How can a small helical protein grip a surface where greasy side chains lie among charged ones and exposed backbone? It has to cover the nonpolar parts while giving buried polar groups a partner in place of water. That is the problem posed by this site on a bacterial DUF302 domain-containing protein.

Target sequence: MYAFDVTVNQSIEDAIETLTAVLKNHHLGIVSDVNVQAIIKNKLDEDIPGYRMLGACNPKLAKRVIDADPRAGTLLPCNIVASENDGKTTFYFMDPKTVFSLTDNEEILAVAKEADEILAKVKAELS

Starting minibinder, 87 residues: SMREEMERVQDRLFEAVARIFRVRPDDPEFRELYEELKEFAGRGYRRMDEVMDDPGISLEDFIFAIQLQNNLESGVNLLKMVLEENQ

The predicted pose of the binder on its target:
């Protein structure tokens, strides 16, 4: 259970616009948007449905994690996958509590709890 | 090896991001280091495109290259957000 999801009845581009607005209301910004569909087409000449790898972050939360352990930066940003099928888009959210559960660093665990609470609200607003 | 090269790029990215976060955003050094990171990340991103074109690349290394491009992009943009919030 390292991810949870929500499906919206929108195309992938419209869904990402909706997600971006909801994230902004919760002080999260999109910091990366890798078009995996395009990469697979360009590199392997294969067609897949829309698939985007997004990163969302709050700079203040990110700084707390990185200050506590620079190697924990490998677990930032909060990864969100957008996957399009049949005209609908499903977002898969990384669960910060599950991902950070292997550390005993109290500050990172506190940030993970804060991030989890924020993402739960984002999911509820998209539902 | 190809994987070791990619891991070194990633390690350098994370070390640079951590270092820059410890500089005050209103210090001219912050913008200077951010611009250096942006140049490094751009070269890293293009290198990952070359890595993904290697006909001998394993699936694991191909996926790593995509993830590294994501990390290079996100690291730069995270620091950009810090700069913009302090204007």
């Amino acid at each position: 259970m390292y991810a949870f999801d929500v499906t919206v009845n929108q195309s992938i581009e419209d869904a990402i616009e909706t997600l971006t607005a909801v994230l902004k209301n919760h002080h999260l910004g999109i910091v990366s948007d890798v078009n995996v569909q395009a990469i697979i087409k360009n590199k392997l000449d294969e067609d897949i449905p829309g698939y985007r790898m997004l990163g969302a972050c709050n700079p203040k939360l990110a700084k707390r994690v990185i200050d506590a352990d620079p190697r924990a930066g490998t677990l930032l940003p909060c990864n969100i996958v957008a996957s399009e099928n049949d005209g609908k888009t499903t977002f898969y959210f990384m669960d910060p509590k599950t991902v950070f559960s292997l550390t005993d660093n109290e500050e990172i665990l506190a940030v993970a709890k804060e991030a989890d609470e924020i993402l739960a609200k984002v999911k509820a607003e998209l539902s | 090896s190809m994987r070791e090269e990619m891991e070194r790029v990633q390690d350098r990215l994370f070390e640079a991001v951590a270092r820059i976060f410890r500089v005050r955003p209103d210090d001219p050094e912050f913008r200077e280091l951010y611009e250096e990171l942006k140049e490094f990340a751009g070269r890293g991103y293009r290198r990952m495109d070359e890595v993904m074109d290697d006909p001998g690349i394993s699936l694991e290394d191909f996926i790593f290259a995509i993830q590294l491009q994501n990390n290079l992009e996100s690291g730069v943009n995270l620091l950009k957000m810090v700069l913009e919030e302090n204007q």

Every structure and binding outcome here is computed, not measured.

The binder lays helix 3 across the target's strands and neighbouring helices, with further contacts from helices 1 and 2. Each round mutates the reference, meaning the best design so far, and mutations are kept only if they improve on it.

Binder V82, in helix 3, rests against target P59. What does the longer side chain of V82L do?

Prediction: Computed binding goes down. Leucine still meets P59 but finds no new partner, so its extra bulk may simply fit less well.

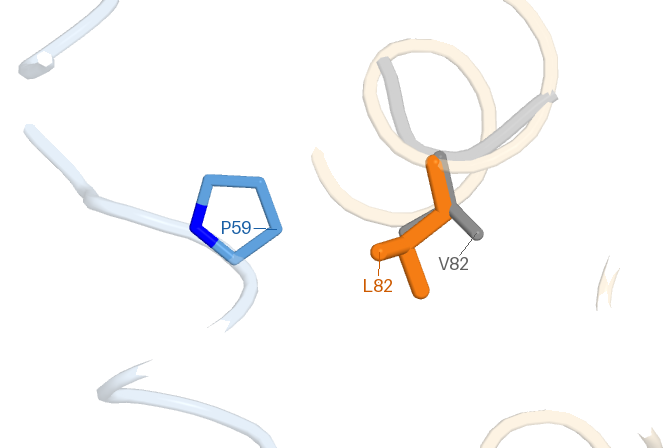
V82L beside target P59, with the old side chain gray, the new one orange and target residues blue. Throughout, dashed lines are the polar contacts of just the one model drawn; a bond that most other predictions lack is treated as absent in the text.

Binder F62, in helix 3, nestles among target I39, I40, K43 and L44. How does F62L fare?

Prediction: It is a far poorer predicted binder, with no reliable placement on the target. Leucine probably cannot fill this largely nonpolar patch as the broad ring does.

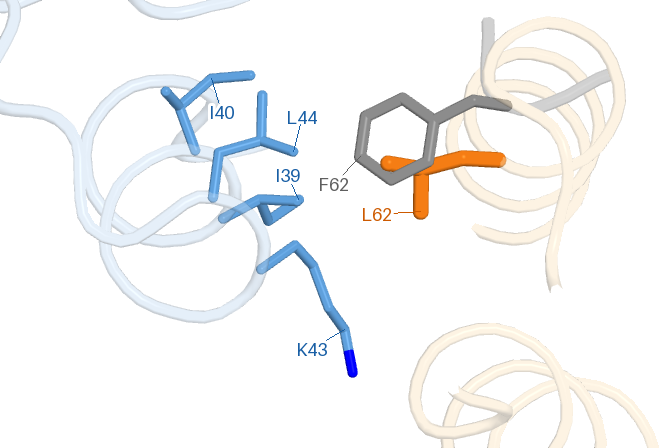
F62L among target I39, I40, K43 and L44.

What if F62L, in that same patch, comes with V82E, which puts a charge at the binder's contact with target P59?

Prediction: Computed binding drops steeply, and the complex is again uncertain. F62L could account for this alone, so the effect of V82E is unknown.

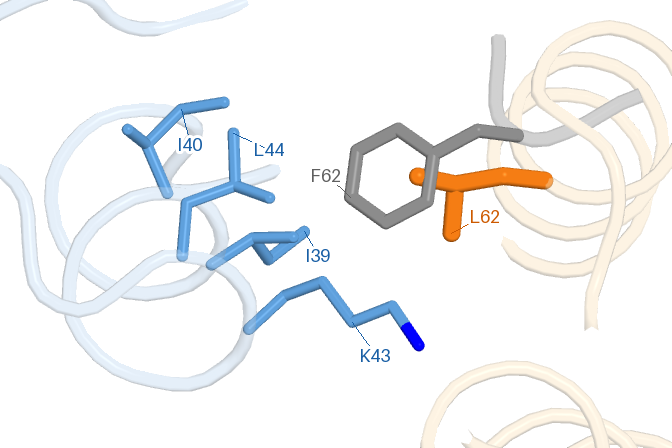
The F62L half of the pair, with target I39, I40, K43 and L44.

Binder E73, in helix 3, lies against target S32 and hydrogen bonds to the backbone of target D33. What follows from E73D, a shorter acid?

Prediction: The mutation is expected to reduce affinity. Aspartate only grazes target V31 and S32, apparently too short to make the hydrogen bond. Contacts with target M53 and P59 are also lost elsewhere.

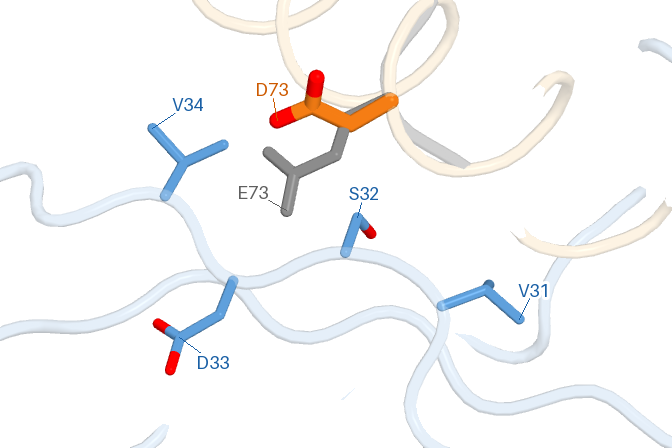
E73D alongside target V31, S32, D33 and V34.

Binder F14, in helix 1, touches target T74, while binder M81, in helix 3, touches target P59. How do F14Y and M81F perform together?

Prediction: The pair makes a poorer predicted binder. Tyrosine adds target G73, but the new phenylalanine scarcely reaches P59. A rigid ring may follow that surface less well than flexible methionine, though neither mutation is tested alone.

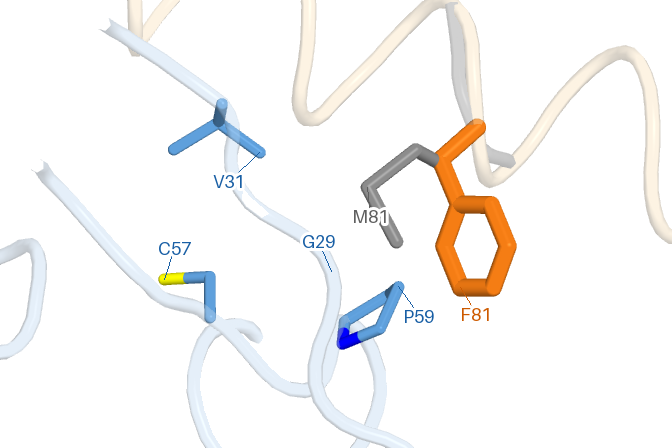
M81F near target G29, V31, C57 and P59.

Binder F21, in helix 1, leans on target K63 and I66. What happens with the more polar ring of F21H?

Prediction: Computed binding falls sharply. Histidine keeps target I66 and hydrogen bonds to target D67, but leaves K63, while binder L78 and V82 part from target P59. The new bond seems a poor trade for nonpolar packing.

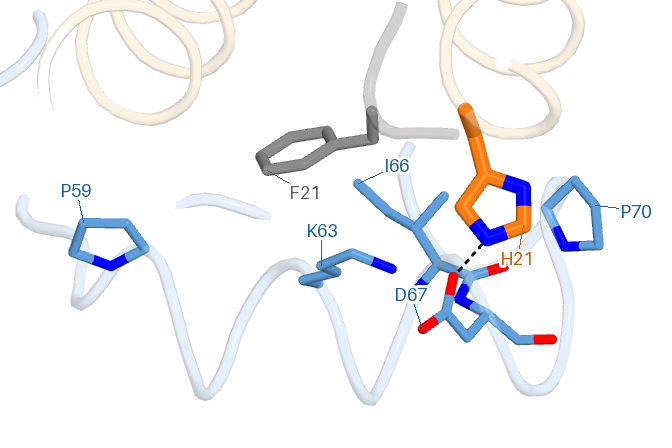
F21H with target P59, K63, I66, D67 and P70.

Binder A18, in helix 1, just brushes target I66 and P70. What comes of enlarging it with A18L?

Prediction: Expected affinity is reduced. Leucine contacts both residues, binder S74 gains a backbone hydrogen bond to target V31, and binder M81 reaches target G29. These gains do not explain the decline.

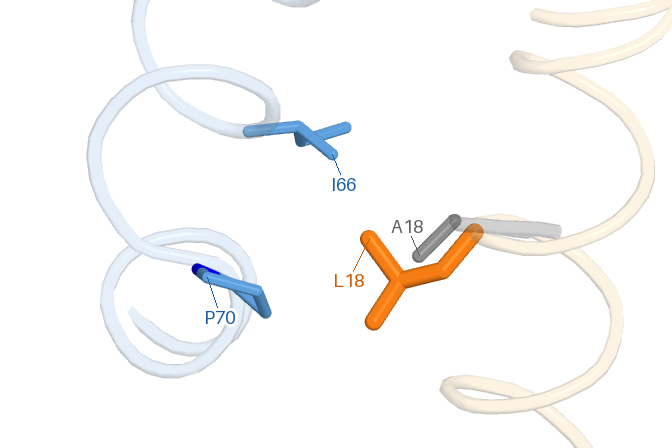
A18L facing target I66 and P70.

This round pairs F62Y, at the patch around target I39 and L44, with E73S, at the contact with target S32 and D33. Which way does it go?

Prediction: Computed binding goes down greatly, and no dependable arrangement emerges. Burying tyrosine's hydroxyl may be costly, and serine may fall short of D33, but the effects cannot be separated.

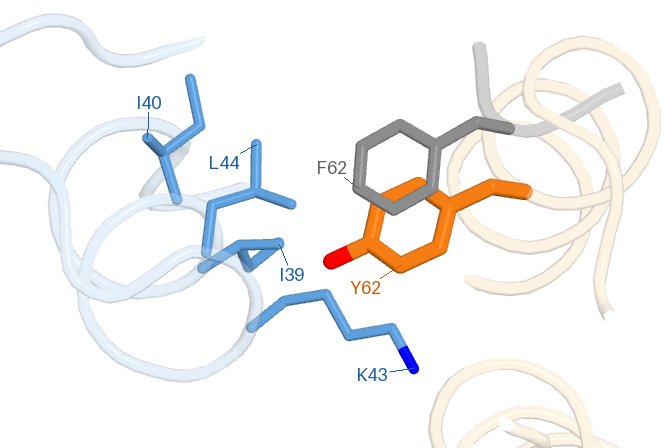
F62Y among target I39, I40, K43 and L44.

Binder E73 bonds to the target's D33 backbone, and its neighbour S74 sits against target V31 and P77. What do E73Q and S74A bring?

Prediction: Together they are expected to enhance affinity, and both enter the reference. Glutamine keeps the bond without the charge. Alanine keeps its packing and gains a backbone hydrogen bond to V31, while binder I66 and M81 reach target M53 and G29, respectively. Less repulsion near acidic D33, a better nonpolar match at V31, or both could be responsible.

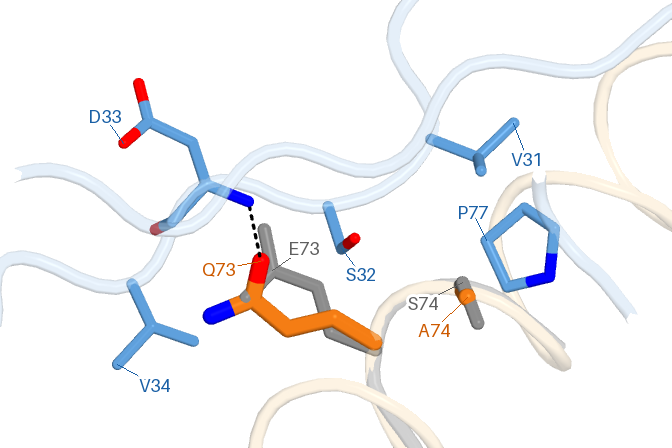
E73Q and S74A with target V31, S32, D33, V34 and P77.

Binder F21 covers target K63 and I66. Binder N70, in helix 3, hydrogen bonds to target S32 and touches target V34 and M53. What is the effect of F21A with N70H?

Prediction: This is a much poorer predicted binder. Histidine bonds to target S32 and N79, but alanine retains only I66, and contacts with target I40, P59 and G73 are lost elsewhere. The missing phenyl ring is a plausible cause, though histidine may contribute.

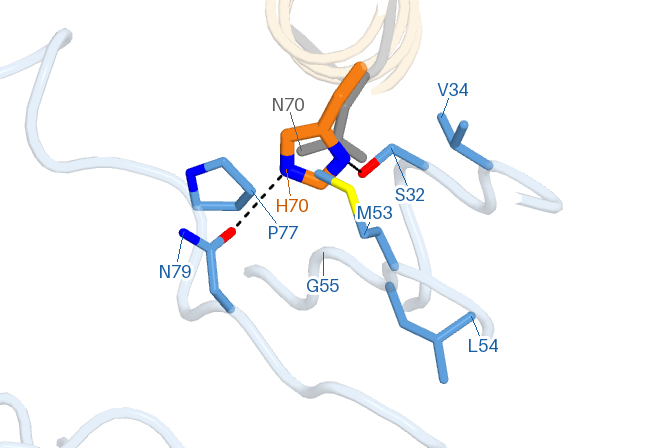
N70H with target residues including S32, M53, L54 and N79.

Binder M52, in helix 2, lies along target K43. Does the branched side chain of M52L change anything?

Prediction: Computed binding declines. Leucine still touches K43, so the contacts offer no clear reason.

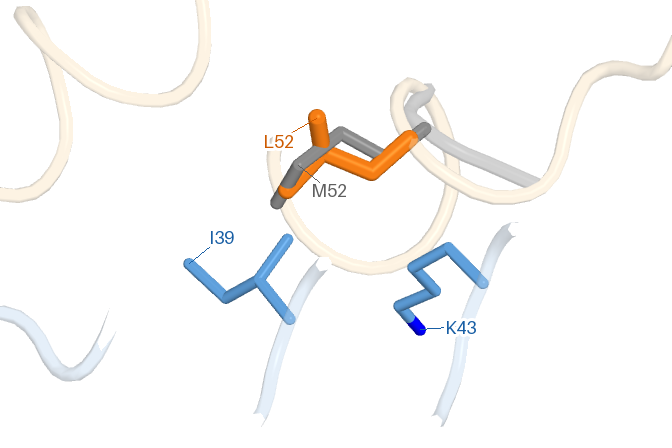
M52L beside target I39 and K43.

Back at binder F21, against target K63 and I66, how does F21T compare?

Prediction: It is expected to reduce affinity. Threonine barely reaches either residue, and binder V82 loses target P59. As with histidine, the position appears to miss its large nonpolar ring.

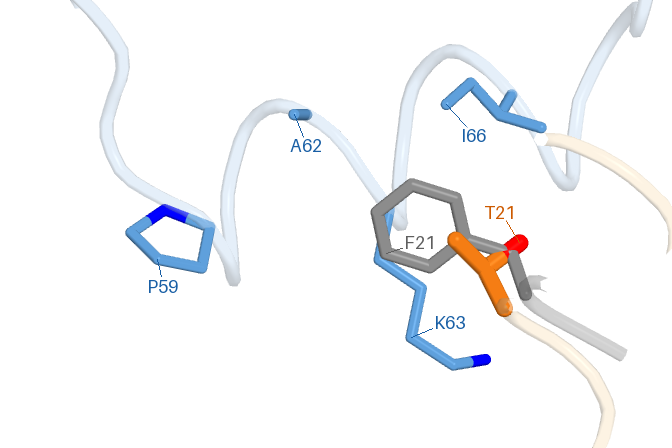
F21T with target P59, A62, K63 and I66.

Binder R22, in helix 1, skims target P70, and binder A74 sits against target V31 and P77. What about R22W with A74N?

Prediction: A large reduction in affinity is expected. Tryptophan finds no lasting partner. Asparagine bonds to target S32, but the backbone bond to V31 disappears, as do contacts from binder F62 and I66 to target I39 and M53. Crowding at position 74 may shift helix 3, although R22W could share the blame.

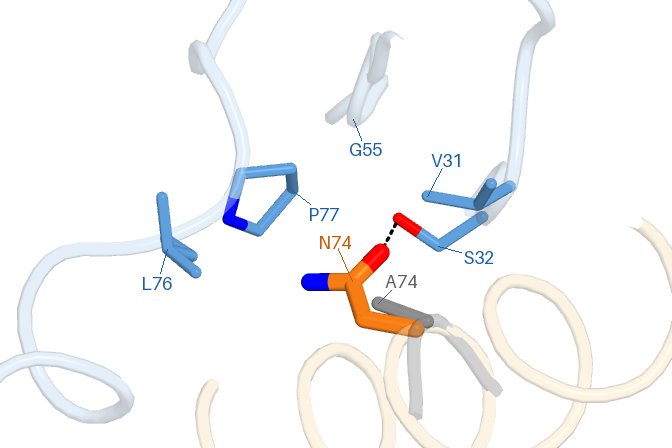
A74N near target V31, S32, G55, L76 and P77.

What if binder A18, at the fringe of target I66 and P70, takes on a charge through A18E?

Prediction: The result is a poorer predicted binder. Glutamate contacts both residues, while binder F14 loses target G73. Since leucine also did worse, this position may prefer a small side chain.

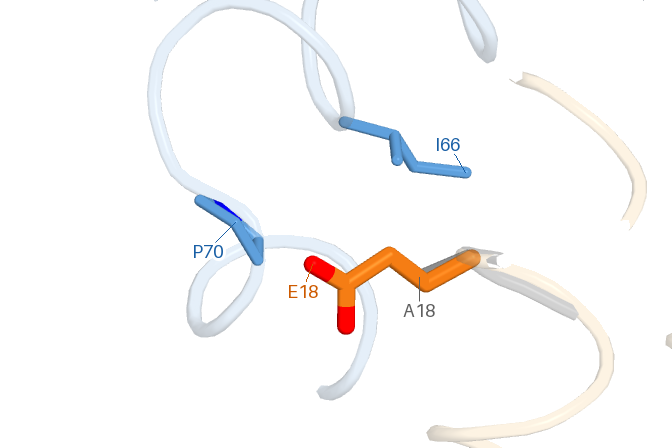
A18E facing target I66 and P70.

Binder D49, in helix 2, holds target K43 through a salt bridge and a backbone hydrogen bond. How does lengthening it with D49E play out?

Prediction: Computed binding goes down although both interactions persist. The contacts leave this unexplained, but a more flexible side chain may cost more to hold still.

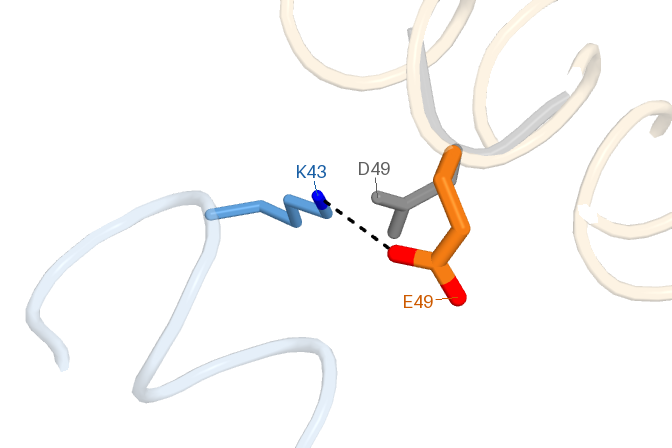
D49E next to target K43.

Binder I63, in helix 3, has no consistent contact with the target. What does I63W do there?

Prediction: It gives a better predicted binder and joins the reference. Tryptophan reaches target V36, and binder Q67 now meets target M53, although binder F62 loses target I40. The large ring probably covers nonpolar surface beyond isoleucine's reach.

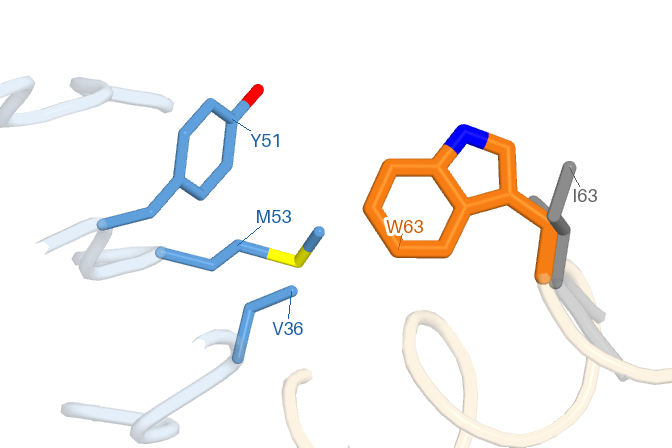
I63W with target V36, Y51 and M53.

Binder E15, in helix 1, also lacks a steady target partner. What follows when E15R reverses its charge?

Prediction: Computed binding is essentially unchanged, and the reference stays. Arginine does not engage the target either, which likely explains the indifference.

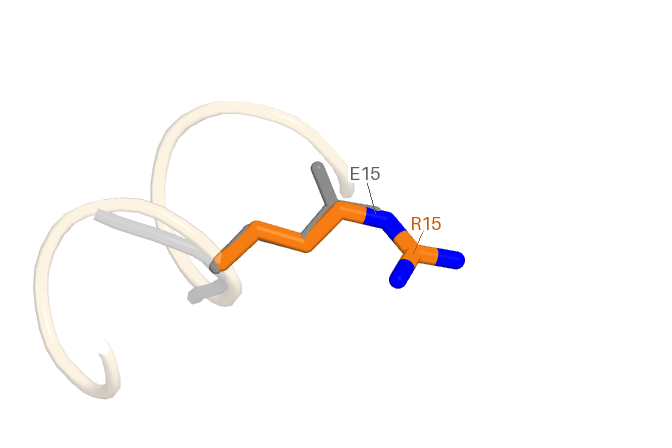
E15R, with no target residue close enough to draw.

The best design carries E73Q, S74A and I63W, and is a far better predicted binder than the start.

Final sequence: SMREEMERVQDRLFEAVARIFRVRPDDPEFRELYEELKEFAGRGYRRMDEVMDDPGISLEDFWFAIQLQNNLQAGVNLLKMVLEENQ

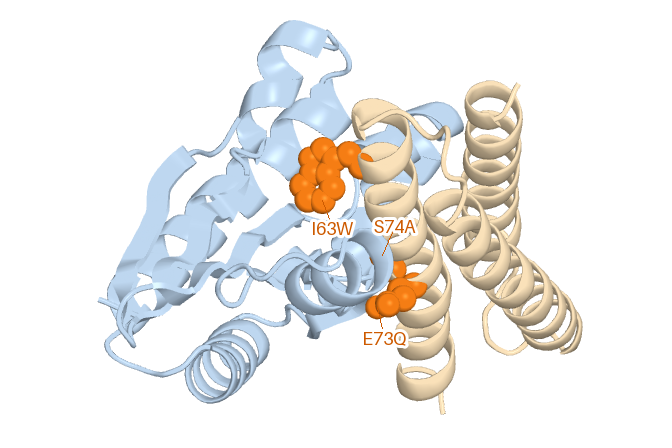
The final complex, with the target pale blue, the binder pale orange and the side chains from I63W, E73Q and S74A as orange spheres.

For this target, the predictions favor large nonpolar rings at separate patches: binder F62 against target I39, K43 and L44, binder F21 against target K63 and I66, and binder W63 against target V36. Along the target's V31 to D33 stretch, they favor neutral hydrogen bonding side chains, as in binder N70, Q73 and N77, with a small alanine at 74. Binder D49 and D53 pair with target K43, while binder L78, M81 and V82 gather around target P59.

On the binder, the predictions argue against smaller or more polar replacements at 21 and 62, shortening 73, and enlarging 18 or, less certainly, 74. Even the conservative D49E, M52L and V82L lower computed binding, so keeping a contact is not enough: side chain length and shape appear to matter too.